The target is the DinG family ATP-dependent helicase YoaA from Staphylococcus.

Target sequence: MGMATYAVVDLETTGNQLDFDDIIQIGITFVRNNQIIDTYHSMIRTNLEIPPFIQALTSIEENMLQQAPYFNQVAQEIYDKIKDCIFVAHNVDFDLNFIKKAFKDCNIQYRPKKVIDTLEIFKIAFPTDKSYH

Starting nanobody, numbered sequentially along the chain: QVQLVESGGGLVQAGGSLRLSCAASGSINLILLQGWYRQAPGKERELVAAIFLLGETKYADSVKGRFTISRDNAKNTVYLQMNSLKPEDTAVYYCNFIVVIEEDEEVKIRDYWGKGTPVTVSS

Predicted structure:
């Protein structure tokens, strides 16, 4: 078996509601043998208004998306790049559920065999702060 | 089996500099985080600096502007450049790697620690 490729995915969305919000930016870093071997980045056009809170958080404004593709225009390219990768994200259920739904809306079933959530490394790197008492 | 070897510690006068290195032996598929921790006698171990998979860094407030974490992915090595050293920096410095390993067709996160390298900063 060859060495696995890890797809480290970072999404920006119009909000946190899977059924009502869209992906507006996708970044993917591909890692094999602890080396970055490729990257992918795209802004993603949406017909939704971007709430001011989201604009402040992401620094993404509606005019930045006017020339961006809709997800269905890049879906097959993204799928072909990640279909055989281990999916990696921080708080992985968020990114994974959003990208799965975006693919499903394009009639693509994305089902990664292995998924890594990097949220747990924060507990190891930054032990519980007793000031929360 | 992954083993971490620190080097570069020692005795230095206040205001001086040291560069710590930590190299991982063995085959590593993915490193999620590399970090430096320190523990002075009678004190809790504290985070000094960390570098994440995609290059984001974090530092303890007490070392910001004086210490720099860096790495060489090709060598699975992490470094800590320590400038403008103070007696309060005296401690044993430990490196930590958090990695992904594959066991029995499952992916698991494991952490590894070095044995530590002493740093003494004299006035």
């Amino acid at each position: 078996m060859g060495m696995a490729t890890y797809a480290v995915v970072d999404l920006e969305t119009t909000g946190n509601q899977l059924d009502f919000d869209d992906i507006i930016q996708i970044g993917i870093t591909f890692v094999r043998n602890n080396q970055i071997i490729d990257t992918y980045h795209s802004m993603i056009r949406t017909n939704l208004e971007i709430p001011p809170f989201i604009q402040a958080l992401t620094s993404i404004e509606e005019n930045m998306l006017q020339q961006a593709p809709y997800f269905n225009q890049v879906a097959q390219e993204i799928y072909d790049k990640i279909k055989d990768c281990i999916f990696v994200a921080h708080n992985v259920d968020f990114d994974l559920n959003f990208i799965k739904k975006a693919f499903k809306d394009c009639n693509i079933q994305y089902r990664p065999k292995k998924v890594i959530d990097t949220l747990e490394i924060f507990k190891i790197a930054f032990p519980t702060d007793k000031s929360y008492h | 089996q992954v083993q971490l070897v620190e080097s570069g510690g020692g005795l230095v006068q206040a205001g001086g500099s040291l560069r710590l290195s930590c190299a991982a032996s063995g085959s590593i598929n993915l490193i999620l985080l590399q970090g430096w921790y320190r523990q002075a006698p009678g004190k809790e171990r504290e985070l000094v600096a960390a570098i994440f998979l995609l290059g984001e860094t974090k530092y303890a407030d007490s070392v910001k502007g004086r210490f720099t974490i860096s790495r060489d992915n090709a060598k699975n090595t992490v470094y800590l450049q320590m400038n403008s050293l103070k007696p309060e920096d005296t401690a044993v410095y430990y490196c930590n790697f958090i990695v992904v390993i594959e066991e029995d067709e499952e992916v698991k996160i494991r952490d590894y620690w070095g044995k530590g390298t002493p740093v003494t900063v004299s006035s």

Every structure and binding outcome here comes from prediction, and none from measurement.

Under the L54I and D111G mutations, predicted interaction with the target is essentially unaffected. In CDR2, L54 rests against target V8 and T29, whereas isoleucine meets target H90. Binder position 111, in CDR3, has no lasting contact in either form. The exchange appears even, and the starting design remains the current lead.

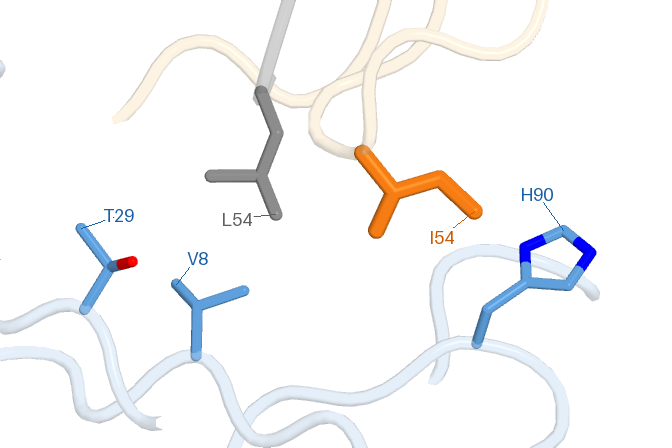
L54I is shown with target V8, T29 and H90, with the old side chain gray, the new one orange and target residues blue. Dashes in these pictures mark polar contacts in a single prediction; the text counts only contacts that most of the models share.

For L54V with D111G, the model expects binding to hold roughly level. The shorter valine only grazes target V8, and the binder shifts, gaining some contacts and losing others. Leucine's packing at 54 therefore seems dispensable, although neither mutation is kept.

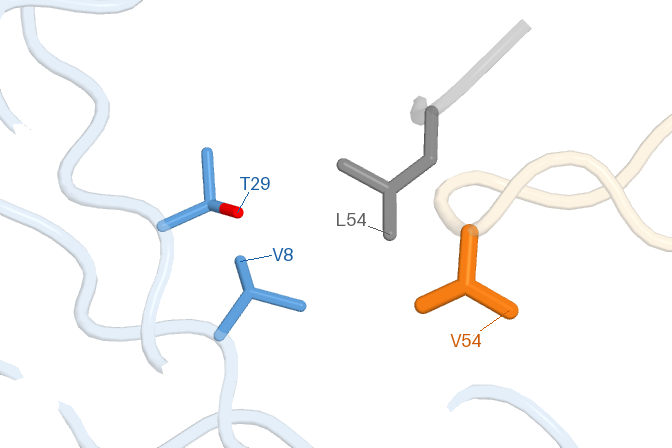
L54V is shown with target V8 and T29.

The I28R and L32R variant is predicted to be a far weaker binder than the current lead. In CDR1, I28 only brushes target N34, while L32 lies against I121 on a target helix. The variant cannot be placed reliably, so its contacts are unknown. A charge against that nonpolar surface is a plausible cause, but the two arginines are not tested separately.

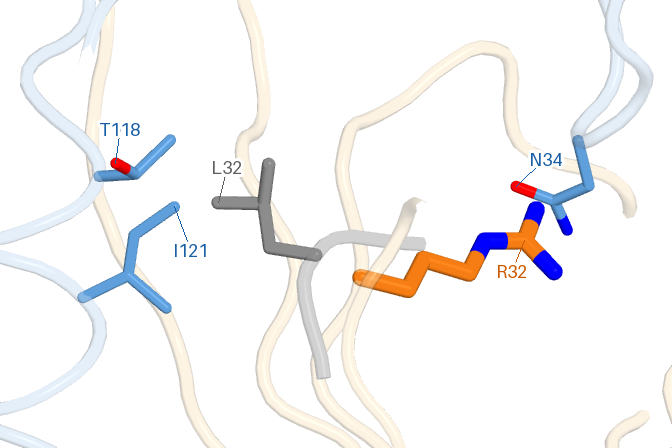
L32R is shown with target N34, T118 and I121.

L30Y and I31M in the binder are expected to lower affinity sharply. L30 sits against Y6 and V31 on the target's strands, and tyrosine retains only Y6. Methionine preserves the backbone hydrogen bond from position 31 to target N34 but gives up isoleucine's packing there. Binder L53 also leaves target V8. Either mutation could be responsible.

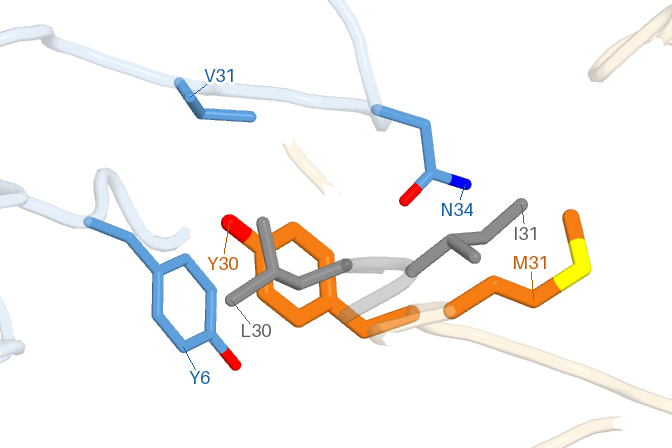
L30Y and I31M are shown with target Y6, V31 and N34.

With the current lead as the baseline, L30W with L54H greatly lowers computed affinity. Tryptophan keeps target Y6 and V31 and adds V8, N34 and V88, while histidine at 54 scarcely reaches V8. Meanwhile binder L53 loses target V8, and binder V100 and V107 lose target I116. The large indole may gain its contacts at the expense of other residues, though histidine may share the blame.

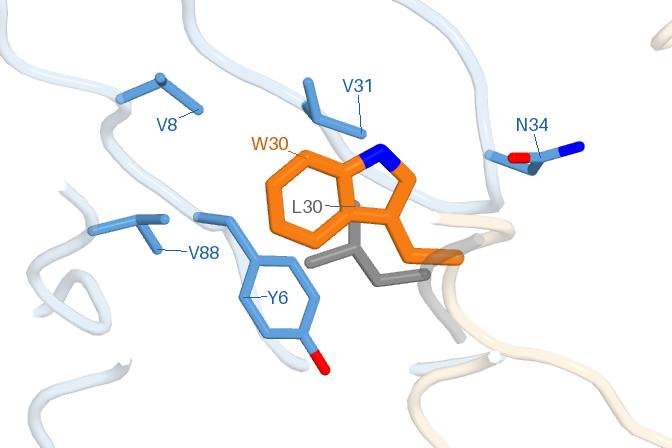
L30W is shown with target Y6, V8, V31, N34 and V88.

When L30Y alone is set against the current lead, its modelled binding is far inferior. Tyrosine hydrogen-bonds to the backbone of target G2 and A4 and lies against A4 and Y6, but it abandons V31, and binder L53 again loses target V8. This mutation is thus damaging without I31M, apparently because new polar bonds cannot replace leucine's fit.

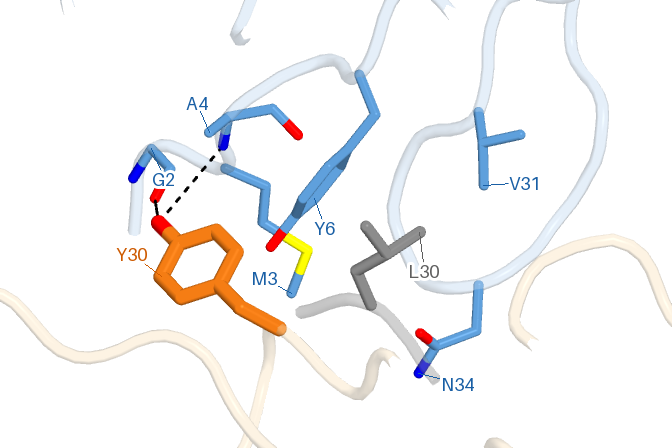
L30Y is shown with target G2, A4, Y6 and V31.

Under N29D and E105G, interaction with the target is predicted to be favoured. In CDR1, N29 simply rests on target Y6. Aspartate, a good hydrogen-bond acceptor, keeps that contact and bonds to Y6, while its backbone pairs with that of target N34. In CDR3, glycine removes only a glancing contact with target K114. The new bonds are the likelier explanation, though neither mutation is isolated. Both enter the current lead.

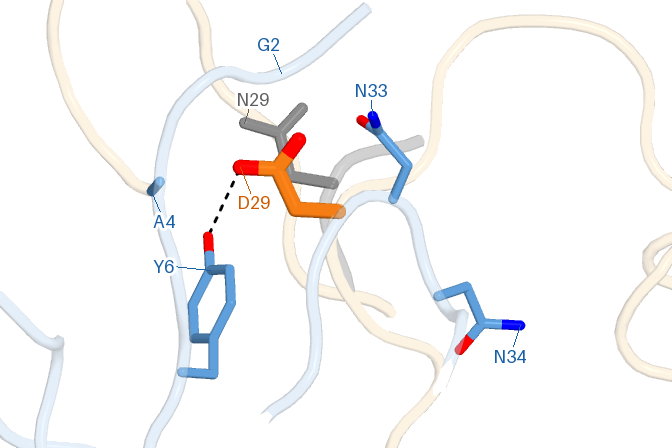
N29D is shown with target Y6, N33 and N34.

For L30V with L53W, the model expects binding to fall steeply. Valine touches target Y6 but no longer V31. In CDR2, tryptophan extends leucine's contact with target V8 to Y6, V88 and T118, while binder D29 and L32 lose packing against target Y6 and I116 respectively. Added bulk at 53 seems not to compensate for a shorter residue at 30, and may itself disturb CDR1.

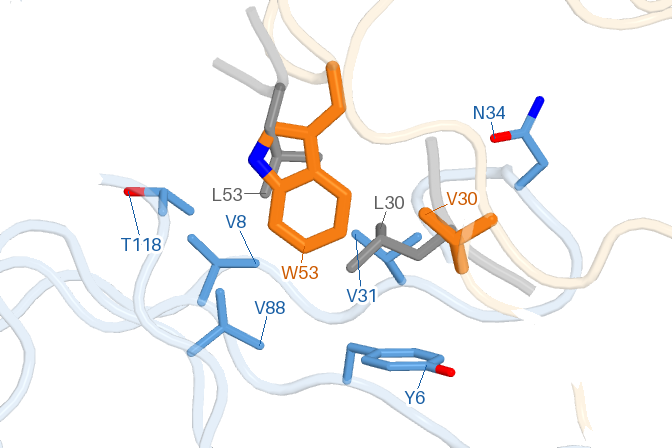
L53W and L30V are shown with target Y6, V8, V31, V88 and T118.

The L30A variant is a weaker predicted binder than the current lead. Alanine keeps target Y6 but loses V31, and binder L32 and L33 lose target I116 and I121 respectively. Since both smaller and larger replacements fare worse, this site appears to select for leucine's shape as well as its hydrophobicity.

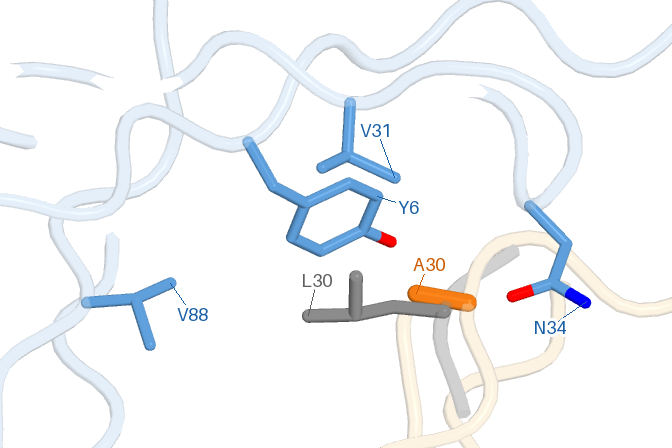
L30A is shown with target Y6, V31, N34 and V88.

I98Y and I101V in the binder's CDR3 are expected to raise affinity. In the current lead, I98 touches only target I121, whereas tyrosine spans I121 and I124, a helical turn apart. Binder E102 also gains a salt bridge with target K114. Position 101 makes no persistent contact before or after, which suggests that the ring's wider coverage of the helix matters more. Both mutations are carried forward.

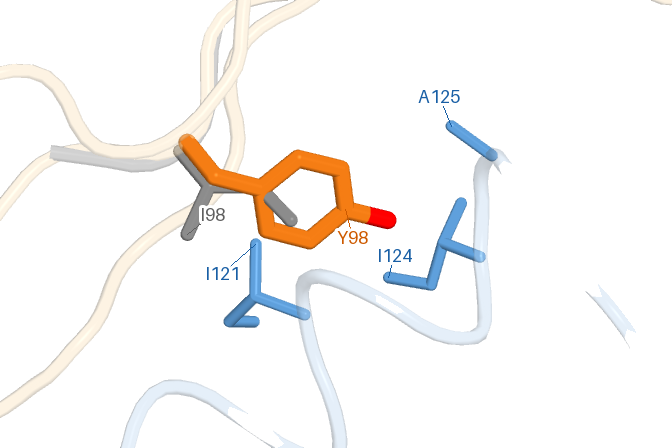
I98Y is shown with target I121, I124 and A125.

Relative to this new lead, I109F lowers predicted affinity. Isoleucine at this CDR3 position rests on target I121, but phenylalanine meets I116 on a strand instead. Binder K58 gains a salt bridge with target D129, without rescuing the variant. The branched aliphatic side chain may fit better beside the helix.

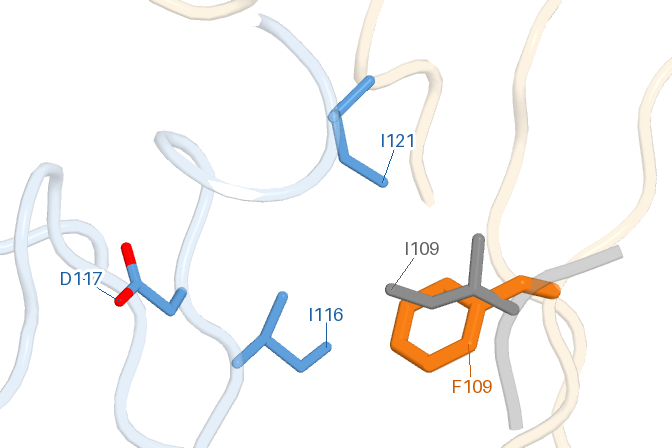
I109F is shown with target I116, D117 and I121.

Set against the current lead, the I31L and Y98G variant shows inferior computed binding. Leucine at 31 preserves both the packing and the backbone bond with target N34. Glycine at 98 gives up target I124 and hardly reaches I121, and binder D29 loses its bonds to target Y6 and N34. Removing the ring is a likely cost, though the disturbance in CDR1 may also contribute.

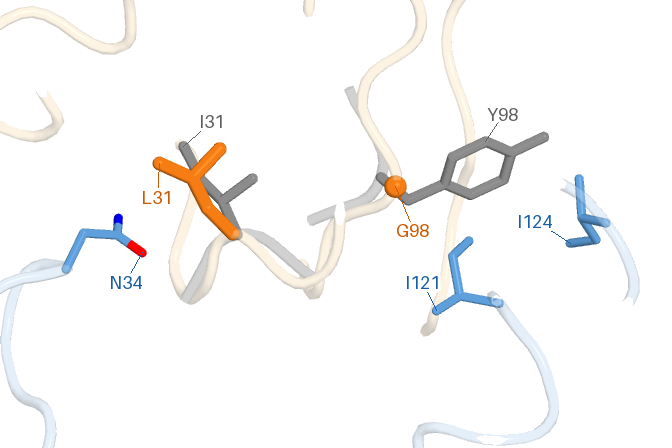
I31L and Y98G are shown with target N34, I121 and I124.

Under L30K and V100L, predicted interaction is strongly disfavoured. In the current lead, L30 covers target Y6 and V31, and V100 in CDR3 covers target Y6 and I116. No dependable arrangement emerges for the variant. Burying lysine's charge in leucine's nonpolar site would be costly, but the effect of V100L cannot be separated.

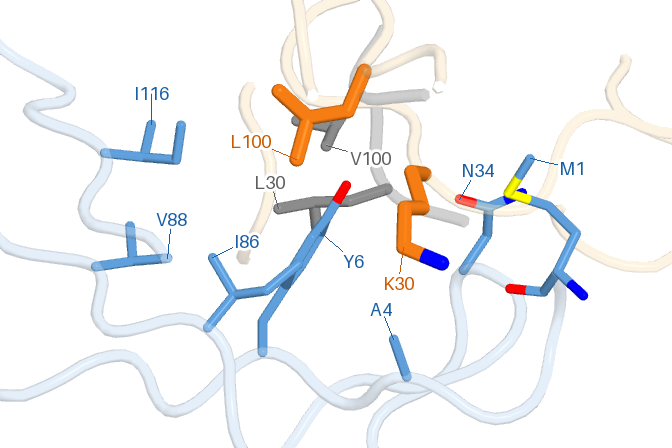
L30K and V100L are shown with target Y6, N34, V88 and I116.

For E56P, the model expects binding to rise. This CDR2 glutamate only skims target F122, and proline has no stable contact, so direct contacts do not explain the gain. Elsewhere, binder L30, L32 and L33 pick up target V88, I116 and F126 respectively, while the salt bridge from binder E102 to target K114 is among the losses. Proline may restrain the backbone in a helpful shape. The variant becomes the current lead.

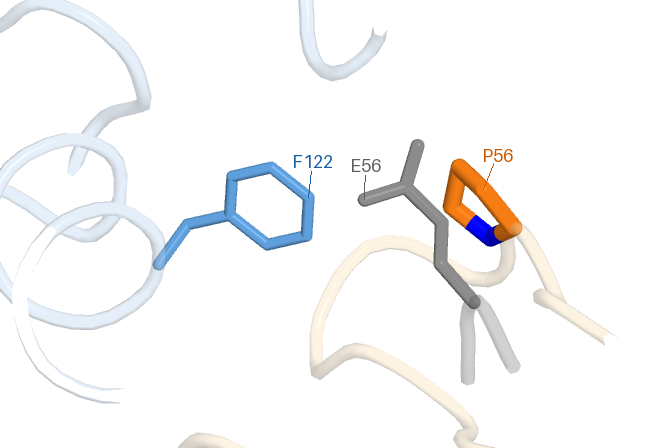
E56P is shown with target F122.

The L33N and Y98N variant is predicted to bind more weakly than the current lead. Binder L33 lies against target I121 and F126, whereas asparagine merely brushes I121 and F122. At 98, asparagine keeps target I121 but loses I124 and A125. Small polar amides seem poor partners for this nonpolar face, though their separate costs are unknown.

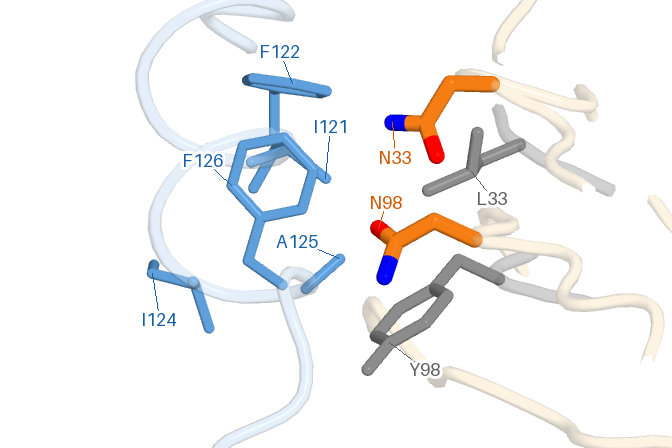
Y98N and L33N are shown with target I121, F122, I124, A125 and F126.

L32S and E102T in the binder are expected to lower affinity greatly. Serine retains target I121 but loses leucine's contact with I116. Binder E102 rests on target G2 and hydrogen-bonds to the backbone of M3 and A4, whereas the shorter threonine only grazes Y6. Lost reach at either position could explain the decline, and the variant is set aside.

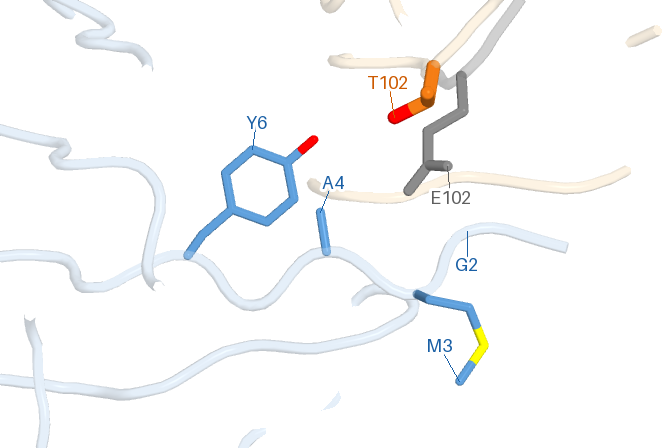
E102T is shown with target G2, M3, A4 and Y6.

The best design overall carries N29D, E56P, I98Y, I101V and E105G, and is predicted to bind far better than the starting nanobody, with a confidently modelled interface.

Final sequence: QVQLVESGGGLVQAGGSLRLSCAASGSIDLILLQGWYRQAPGKERELVAAIFLLGPTKYADSVKGRFTISRDNAKNTVYLQMNSLKPEDTAVYYCNFYVVVEEDGEVKIRDYWGKGTPVTVSS

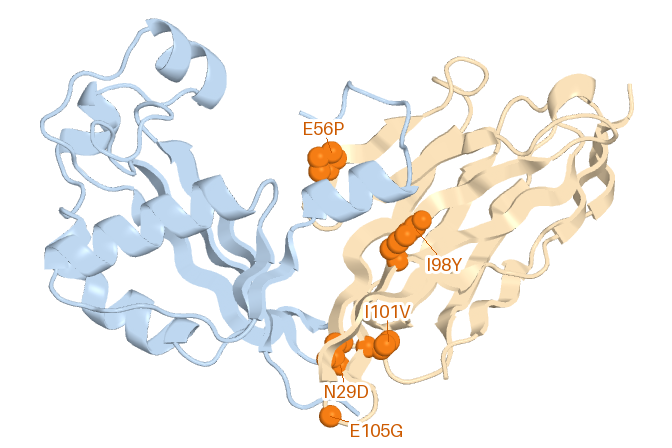
The final complex is shown with the target pale blue, the binder pale orange and the side chains that differ from the start as orange spheres.

Against this target, the predictions favor closely fitted nonpolar side chains supported by hydrogen bonds. The clearest preference is for leucine at binder position 30, against target Y6, V31 and V88. Beside it, the favoured design has aspartate at 29 bonding to target Y6, and backbone bonds from 29 and 31 to target N34. The target's surface from I121 to F126 appears to want hydrophobic cover, supplied by binder L32, L33, F52, the ring of Y98 and the branched I109. A long polar side chain at binder 102 reaches the target's N-terminal backbone, and proline at 56 seems to help indirectly. Position 54 tolerates isoleucine or valine, at least alongside D111G.

The predictions argue against enlarging or shrinking binder residue 30 and against phenylalanine at 109. Less certainly, because the mutations come in pairs, they argue against positive charge at 30 or 32, tryptophan at 53, and small side chains such as serine, asparagine or glycine in place of L32, L33 or Y98. Extra contacts from one bulky residue appear to be worth little when the surrounding residues lose their own.